The target is trehalose 6-phosphate phosphatase from Nocardioidaceae.

Target sequence: MGSMSLPAVLEPHPRTDAGASALASLLADPEQAMLAFDFDGTLAPIVDDPEHAHASARSVDALERIGPCVGKIAVVTGRPVETALRLGGFADREGLSRMTILGQYGAERWDAETRESSVPPPPEAVALVRAEIPALLARLGIEEARLEDKGRAVVVHTRGLADPASAQDLLAEPLAELARLHGLSAEHGRYVVEVRDSSVDKGAALRGLVTETGTRTIVYAGDDLGDLPAYAALKNMRAHGAAEVMLIAVASDEQRALMPRADLVVHGPEELAGWLERLADALGC

Starting minibinder sequence: MTFEEKVEWVKEVYNYFKYLMPDKPEEFVDLVSDIGDYEEILKVLEEAGIKDEKIIKYLKERI

Modelled complex:
Amino acid sequence: MGSMSLPAVLEPHPRTDAGASALASLLADPEQAMLAFDFDGTLAPIVDDPEHAHASARSVDALERIGPCVGKIAVVTGRPVETALRLGGFADREGLSRMTILGQYGAERWDAETRESSVPPPPEAVALVRAEIPALLARLGIEEARLEDKGRAVVVHTRGLADPASAQDLLAEPLAELARLHGLSAEHGRYVVEVRDSSVDKGAALRGLVTETGTRTIVYAGDDLGDLPAYAALKNMRAHGAAEVMLIAVASDEQRALMPRADLVVHGPEELAGWLERLADALGC
Amino acid sequence: MTFEEKVEWVKEVYNYFKYLMPDKPEEFVDLVSDIGDYEEILKVLEEAGIKDEKIIKYLKERI
Repeated sequence: MGSMSLPAVLEPHPRTDAGASALASLLADPEQAMLAFDFDGTLAPIVDDPEHAHASARSVDALERIGPCVGKIAVVTGRPVETALRLGGFADREGLSRMTILGQYGAERWDAETRESSVPPPPEAVALVRAEIPALLARLGIEEARLEDKGRAVVVHTRGLADPASAQDLLAEPLAELARLHGLSAEHGRYVVEVRDSSVDKGAALRGLVTETGTRTIVYAGDDLGDLPAYAALKNMRAHGAAEVMLIAVASDEQRALMPRADLVVHGPEELAGWLERLADALGC
Repeated sequence: MTFEEKVEWVKEVYNYFKYLMPDKPEEFVDLVSDIGDYEEILKVLEEAGIKDEKIIKYLKERI
């Protein structure tokens, strides 16, 4: 069975045959592997102030050890590239020369080897929707809702209203229709509705990078439902024989939605860091 | 996953993605495809109270 070929030091082991096979392949031929990670809740803890959600130093140090051994390290995040670079401290790390950051769900890209960024201007449609939102809020009777401009997205927050859940329910369909008229989509969060270009997503971004690099063994770690498109894309590749895949869920009290579909579960960013340290040891890096 | 766990999980997934994929039922089905075949996904949607006609039609045409 696959567990007989896995080093005991590299615990926890995958709980699926497919995951164990992918991990064995990673260990046997790491140059053909990509290690890909979400940022928030995966490499970095979820904290009250997201501008201070720095990546675990243990994880970054472990990835720097692993980097020269594997074909690619990727970060796939909803964060802008600039933010991921700052909070991750990934720049100027010699061992991370093969890193790519796919920011804002793939709309932005940074490559460590070239130090080049692709940060296209925000779609004009975002500004158009942003301009129309105050009138929409007034028509709905929730003009006190807070508007946040993220550049490539605009967010309406209902948390500050008397009944945030009811306000979000009232807002949801009208804002989604406004977004649709401008070629955009709306995404629900907790007491927020975010309008953005949904033609980019973590699955499409990751699939593109896998095709580009030709890697045949893919490890992906994520923590929440925003990672489910990446999971689905990778499971599809595995089902069609295009790659071996191990999916890691970085679980917490607040983030358990990926656990049922993961090949390996770790509990929090620090446990992921420990696992990465043991992976570096197993690879001889 | 038990059937009840599938129902609650699919509710979470649908609620998260419903406005991101309004006219792409195949993409939603791909996100949840590991819970079972199309008949099981349909049963889960019905128990979840999800009445999205495009997703339901997509599944029924392919059963």

All structures and binding outcomes here are computed by a model, and none is measured.

What happens when the binder changes S to A at position 33, a helix 2 site with no steady target contact?

The variant comes out ahead in the prediction and becomes the working design. A33 makes no lasting contact either, but the binder's W9 gains packing on target L225 and its Y16 a hydrogen bond to the H188 backbone, while some contacts around target K235, A257 and P260 fade. Alanine favors helices, so the benefit may be indirect.

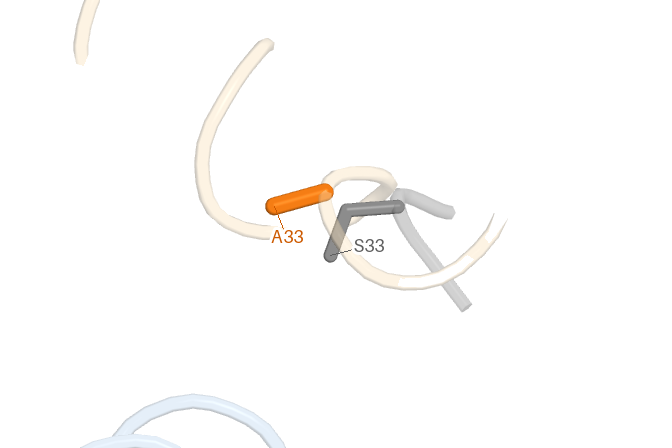
S to A at position 33, with no target residue near enough to draw; close-ups show old side chains in gray, new ones in orange and target residues in blue. Only one of the repeated predictions is pictured each time, with dashes for its possible hydrogen bonds; the text counts only contacts that most of the models share.

Binder L20, in helix 1, packs on target E187 and S198 and pairs its backbone with A186. How does L to F at position 20 fare?

It falls far behind in the prediction, and no reliable binding pose emerges. The rigid ring may not fit with these binder neighbors.

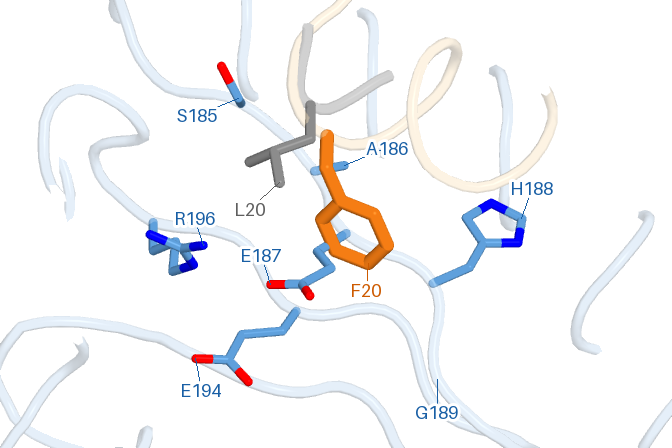
L to F at position 20, overlaid on the earlier pose near target A186, E187 and R196.

What about M to Y at position 1, W to E at 9, F to W at 17 and D to E at 34? Binder M1 grazes target R261, W9 packs on L225, L228, A257 and R261, F17 covers L225, L228 and P229, and D34 forms salt bridges with K235 and R261.

The prediction puts this variant far behind, without a dependable pose. Placing a charge against the target's leucines at position 9 is a plausible cause, though no substitution is isolated.

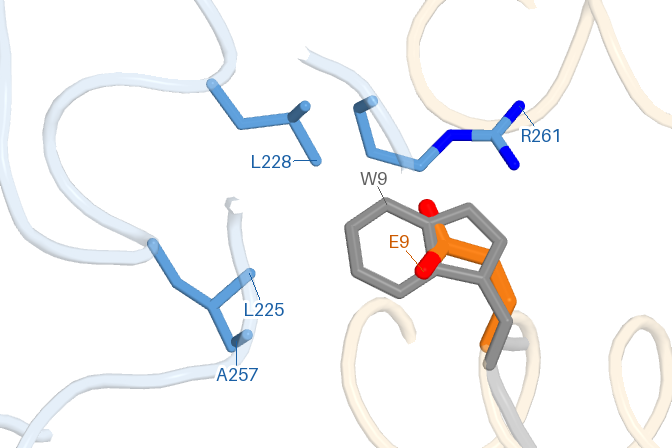
W to E at position 9, overlaid on the earlier pose near target L225, L228, A257 and R261.

Binder Y16 hydrogen-bonds to target E187 and the backbones of H188 and G226, and packs on these and L225. What does Y to K at position 16 do?

It comes out behind in the prediction. K16 forms a salt bridge with E187 and still packs there and on L225, but loses H188 and G226. In this setting, the charge pair apparently cannot replace those contacts.

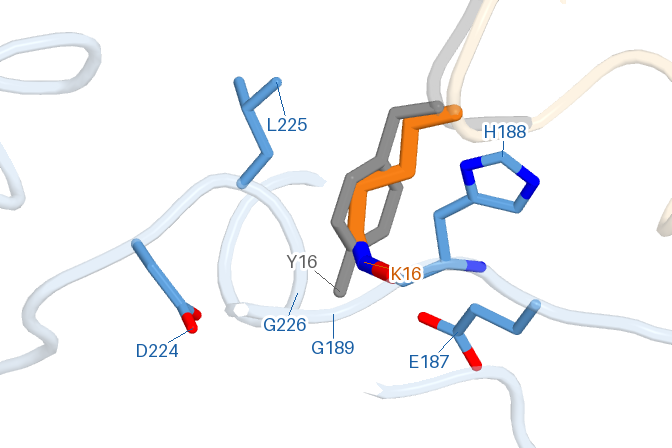
Y to K at position 16, near target E187, H188, L225 and G226.

How does the binder respond to W to Y at position 9, N to H at 15, G to D at 36 and V to L at 44? Of these, only W9 holds the target, around L228 and R261.

The variant lands far behind in the prediction, with no trustworthy pose. A smaller ring may cover the patch poorly, but the other substitutions could also disturb the binder's fold.

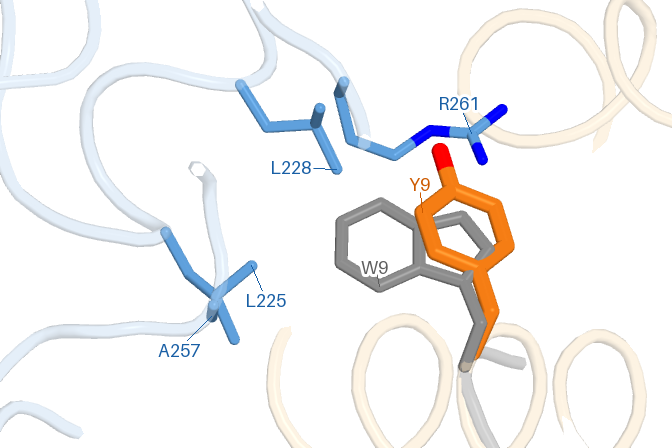
W to Y at position 9, overlaid on the earlier pose near target L225, L228, A257 and R261.

Binder F17 rests on target L225, L228 and P229. What follows from F to H at position 17?

The predicted result is far behind, and the model cannot place the binder with confidence. Histidine is smaller and more polar, so this nonpolar patch probably needs a larger, more hydrophobic ring.

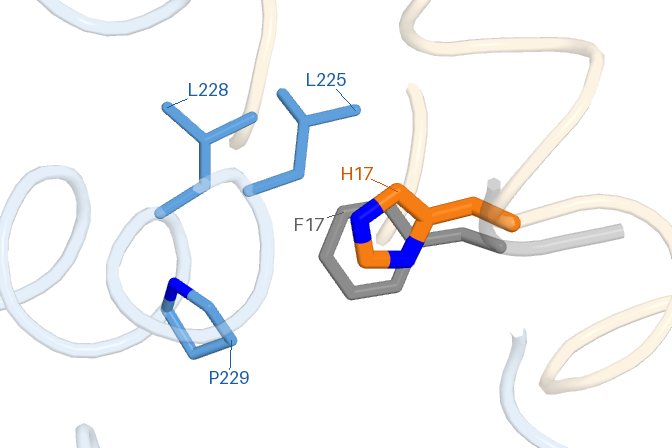
F to H at position 17, near target L225, L228 and P229.

What if L to F at position 20 joins E to K at 27 and L to W at 31? Binder L20 lies on target E187 and S198, E27 sits near the like-charged D201, and L31 packs on L228 and P229.

Together they come out far behind in the prediction. F20 reaches R196, K27 pairs with D201 and W31 keeps the leucine's partners, but binder F17 loses target L228. The added bulk may be crowding the interface.

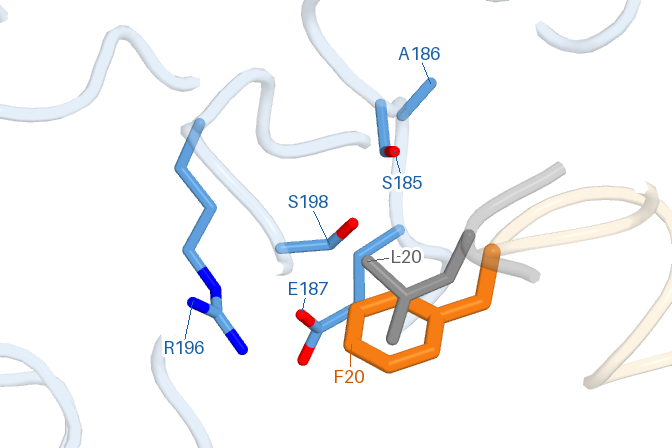
L to F at position 20, near target A186, E187, R196 and S198.

Binder E12 packs on target L225. Where does E to Q at position 12 leave the design?

It is about level in the prediction, so the working design stays. Q12 only brushes L225 and A257, and the charge here seems to matter little.

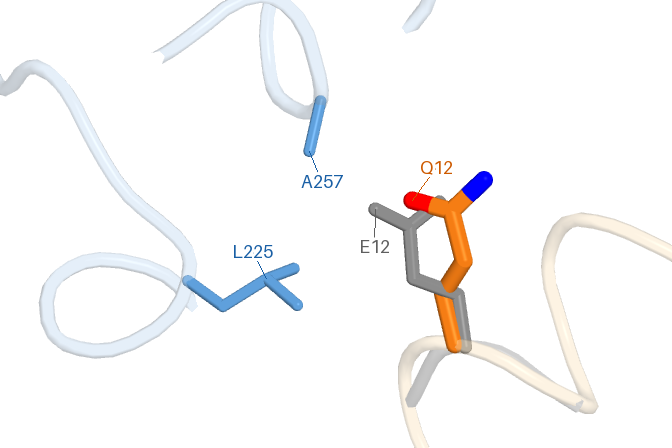
E to Q at position 12, near target L225 and A257.

What comes of P to N at position 22, E to K at 27 and V to I at 32? Binder P22 and V32 have no stable target contact, and E27 is close to target D201.

This variant moves ahead in the prediction, and all three substitutions enter the working design. N22 lightly touches R180 and S185, K27 grazes S198 and S199, and I32 stays off the target. Relief of the repulsion with D201 may help, though its share is unknown.

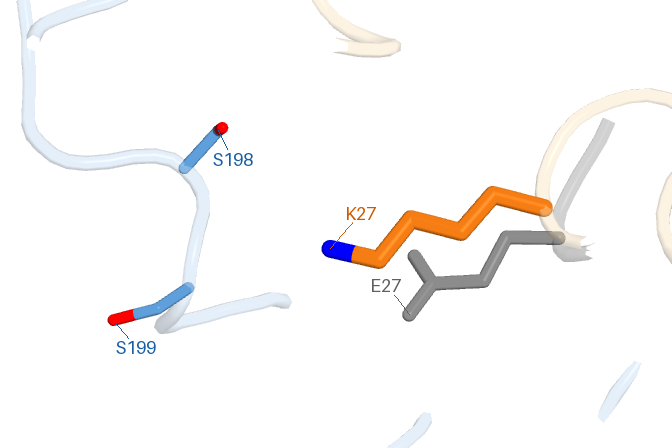
E to K at position 27, near target S198 and S199.

How do Y to V at position 19, K to A at 27, L to F at 31 and D to A at 34 fare together? Binder Y19 packs on target E173 and A176, K27 skims S198 and S199, L31 meets L228 and P229, and D34 pairs with K235 and R261.

They fall far behind in the prediction, yielding no convincing pose. Removing both an aromatic ring and the salt bridges likely costs too much, though the blame cannot be divided.

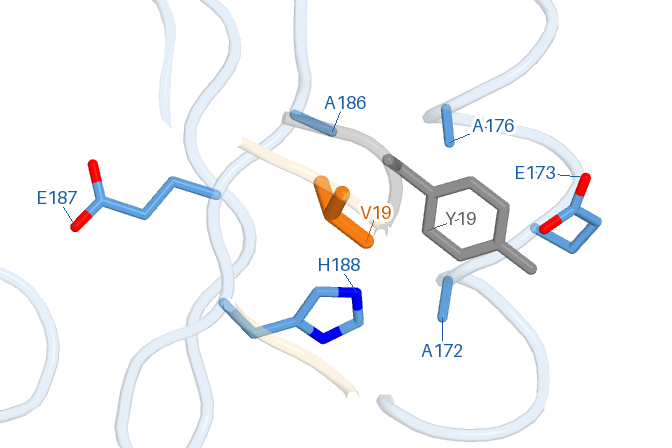
Y to V at position 19, near target A172, E173, A176 and H188.

What about M to K at position 21, N to A at 22 and L to V at 31? Binder M21 holds nothing on the target, N22 brushes R180 and S185, and L31 lies against L228 and P229.

The prediction places the variant far behind. K21 and A22 make no steady contact, V31 keeps only L228, and binder Y16 loses target E187. Valine may be too short to span the patch, although it is not tested alone.

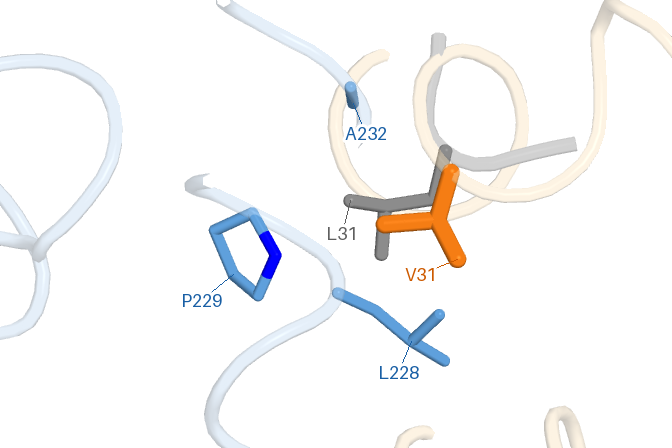
L to V at position 31, near target L228, P229 and A232.

What happens with Y to K at position 16, F to Y at 17, L to F at 20 and N to A at 22? Binder Y16 contacts target E187, H188, L225 and G226, F17 covers L225, L228 and P229, L20 packs on E187 and S198, and N22 grazes R180 and S185.

The combination comes out ahead in the prediction and becomes the working design. K16 forms a salt bridge with E187 and now also hydrogen-bonds to the H188 backbone. Y17 packs on E187 and P229 and bonds to the L225 backbone. F20 spreads across S185, A186, E187, R196 and S198, while A22 stays clear. K16 and F20 each lost ground alone, so their value appears to depend on their neighbors, perhaps because a slimmer residue at 16 lets the rings settle differently.

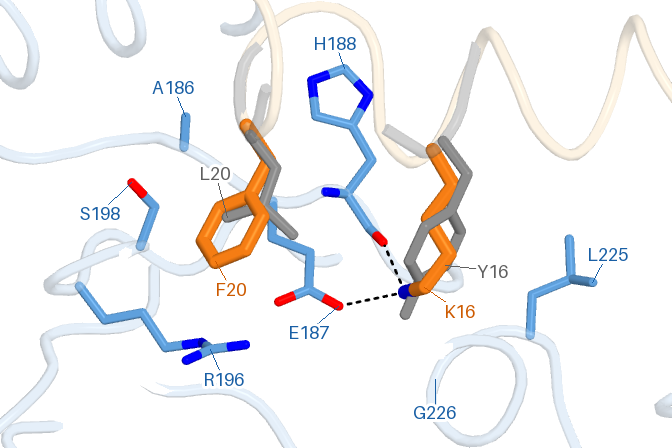
Y to K at position 16 and L to F at 20, near target E187, H188, R196 and L225.

What is the effect of F to L at position 20, K to I at 24, K to R at 27 and D to E at 34? Binder F20 covers the target strands around E187, K24 skims S198 and S199, K27 pairs with D201, and D34 with K235 and R261.

This variant drops far behind in the prediction. R27 and E34 keep the salt bridges, but L20 no longer packs on S185 or A186, I24 is off the target, and E34 loses packing on K235 and a backbone hydrogen bond to R261. Preserving charge pairs seems insufficient when close packing goes.

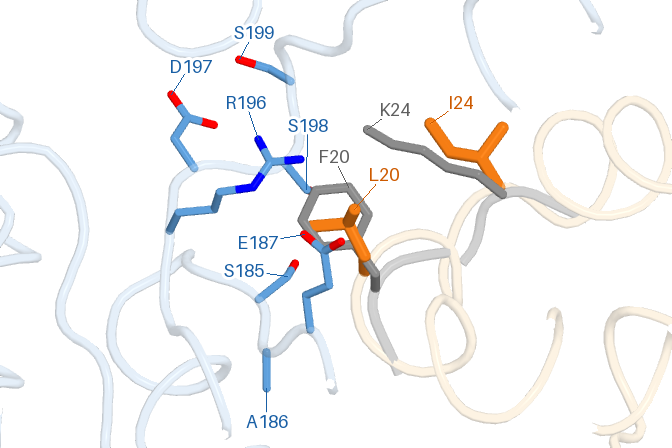
F to L at position 20 and K to I at 24, near target S185, A186, R196 and S198.

What results from Y to W at position 17, F to Y at 20 and K to F at 27? Binder Y17 contacts target E187, L225 and P229, F20 lies across E187 and R196, and K27 pairs with D201.

The prediction is roughly a tie, and the working design stands. W17 adds G226, Y20 adds hydrogen bonds to R196 and the V200 backbone, and F27 trades the salt bridge for packing on P229. Gains and losses may cancel.

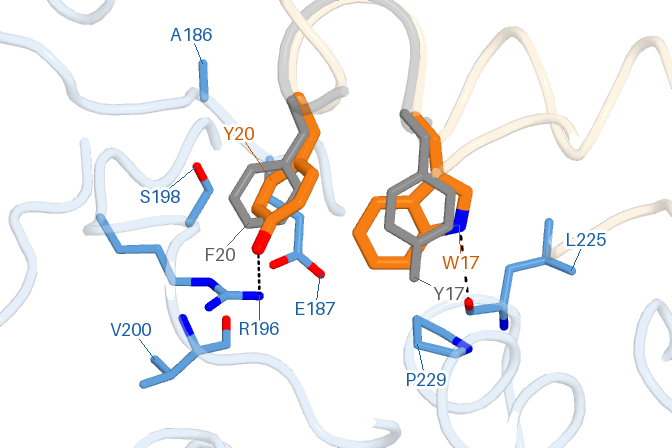
F to Y at position 20 and Y to W at 17, near target R196, V200, L225 and P229.

And Y to S at position 19, F to W at 20 and K to Y at 27? Binder Y19 packs on target A172, E173, A176 and H188, F20 pairs its backbone with A186, and K27 bridges to D201.

These end up far behind in the prediction. S19 reaches only A186, W20 loses the backbone pairing, and Y27 just brushes D201 and P229. Any of these losses could contribute.

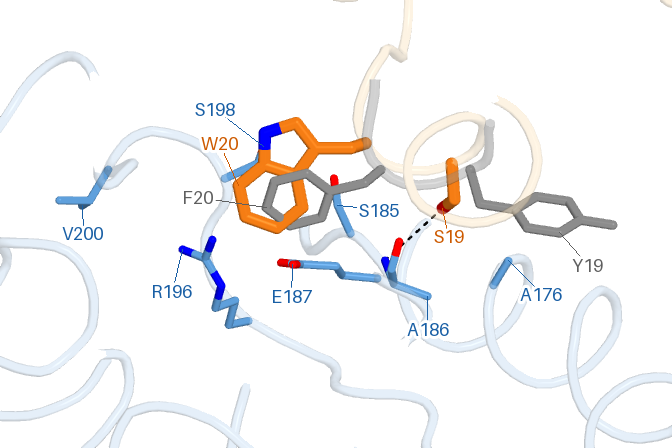
F to W at position 20 and Y to S at 19, near target A176, A186, E187 and R196.

Binder L31 packs on target L228 and P229. What does L to F at position 31 do alone?

It comes out behind in the prediction. F31 touches the same residues, so the contacts do not explain the loss, though leucine's shape may fit better.

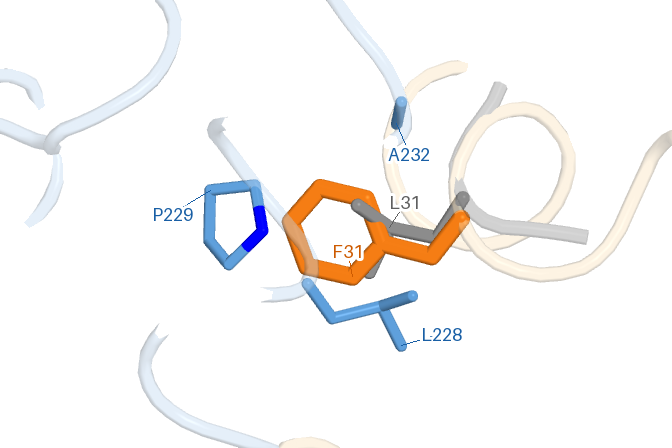
L to F at position 31, near target L228, P229 and A232.

The best design overall carries K16, Y17, F20, A22, K27, I32 and A33. It is far ahead of the start in the prediction, with a confidently modelled interface.

Its sequence: MTFEEKVEWVKEVYNKYKYFMADKPEKFVDLIADIGDYEEILKVLEEAGIKDEKIIKYLKERI

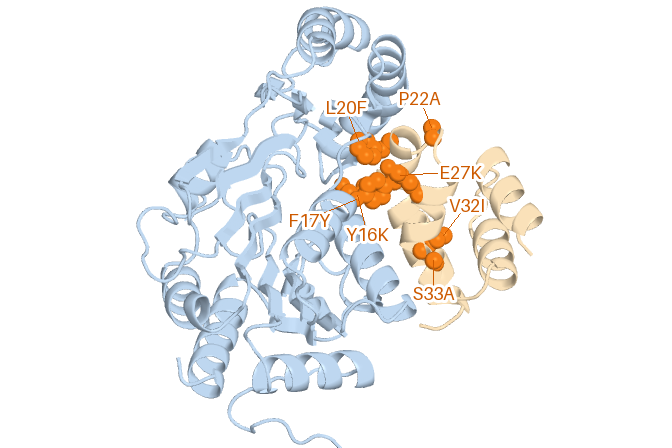
The whole final complex, with the target pale blue, the binder pale orange and side chains that differ from the start as orange spheres.

The predictions favor a binder that covers the target's L225, L228 and P229 patch with W9, V13, a large aromatic at 17 and leucine at 31. Along the target strands, they favor K16 against E187 and H188 together with Y17 and a phenylalanine or tyrosine at 20, whose backbone pairs with A186. At the edges, they favor binder Y19 on the target helix around A176, K27 near D201, and D34 between K235 and R261.

They disfavor histidine at 17, phenylalanine at 31, and introducing K16 or F20 alone. Variants that replace W9, Y19 or D34, or put valine or tryptophan at 31, also fall far behind in the prediction, though always alongside other substitutions.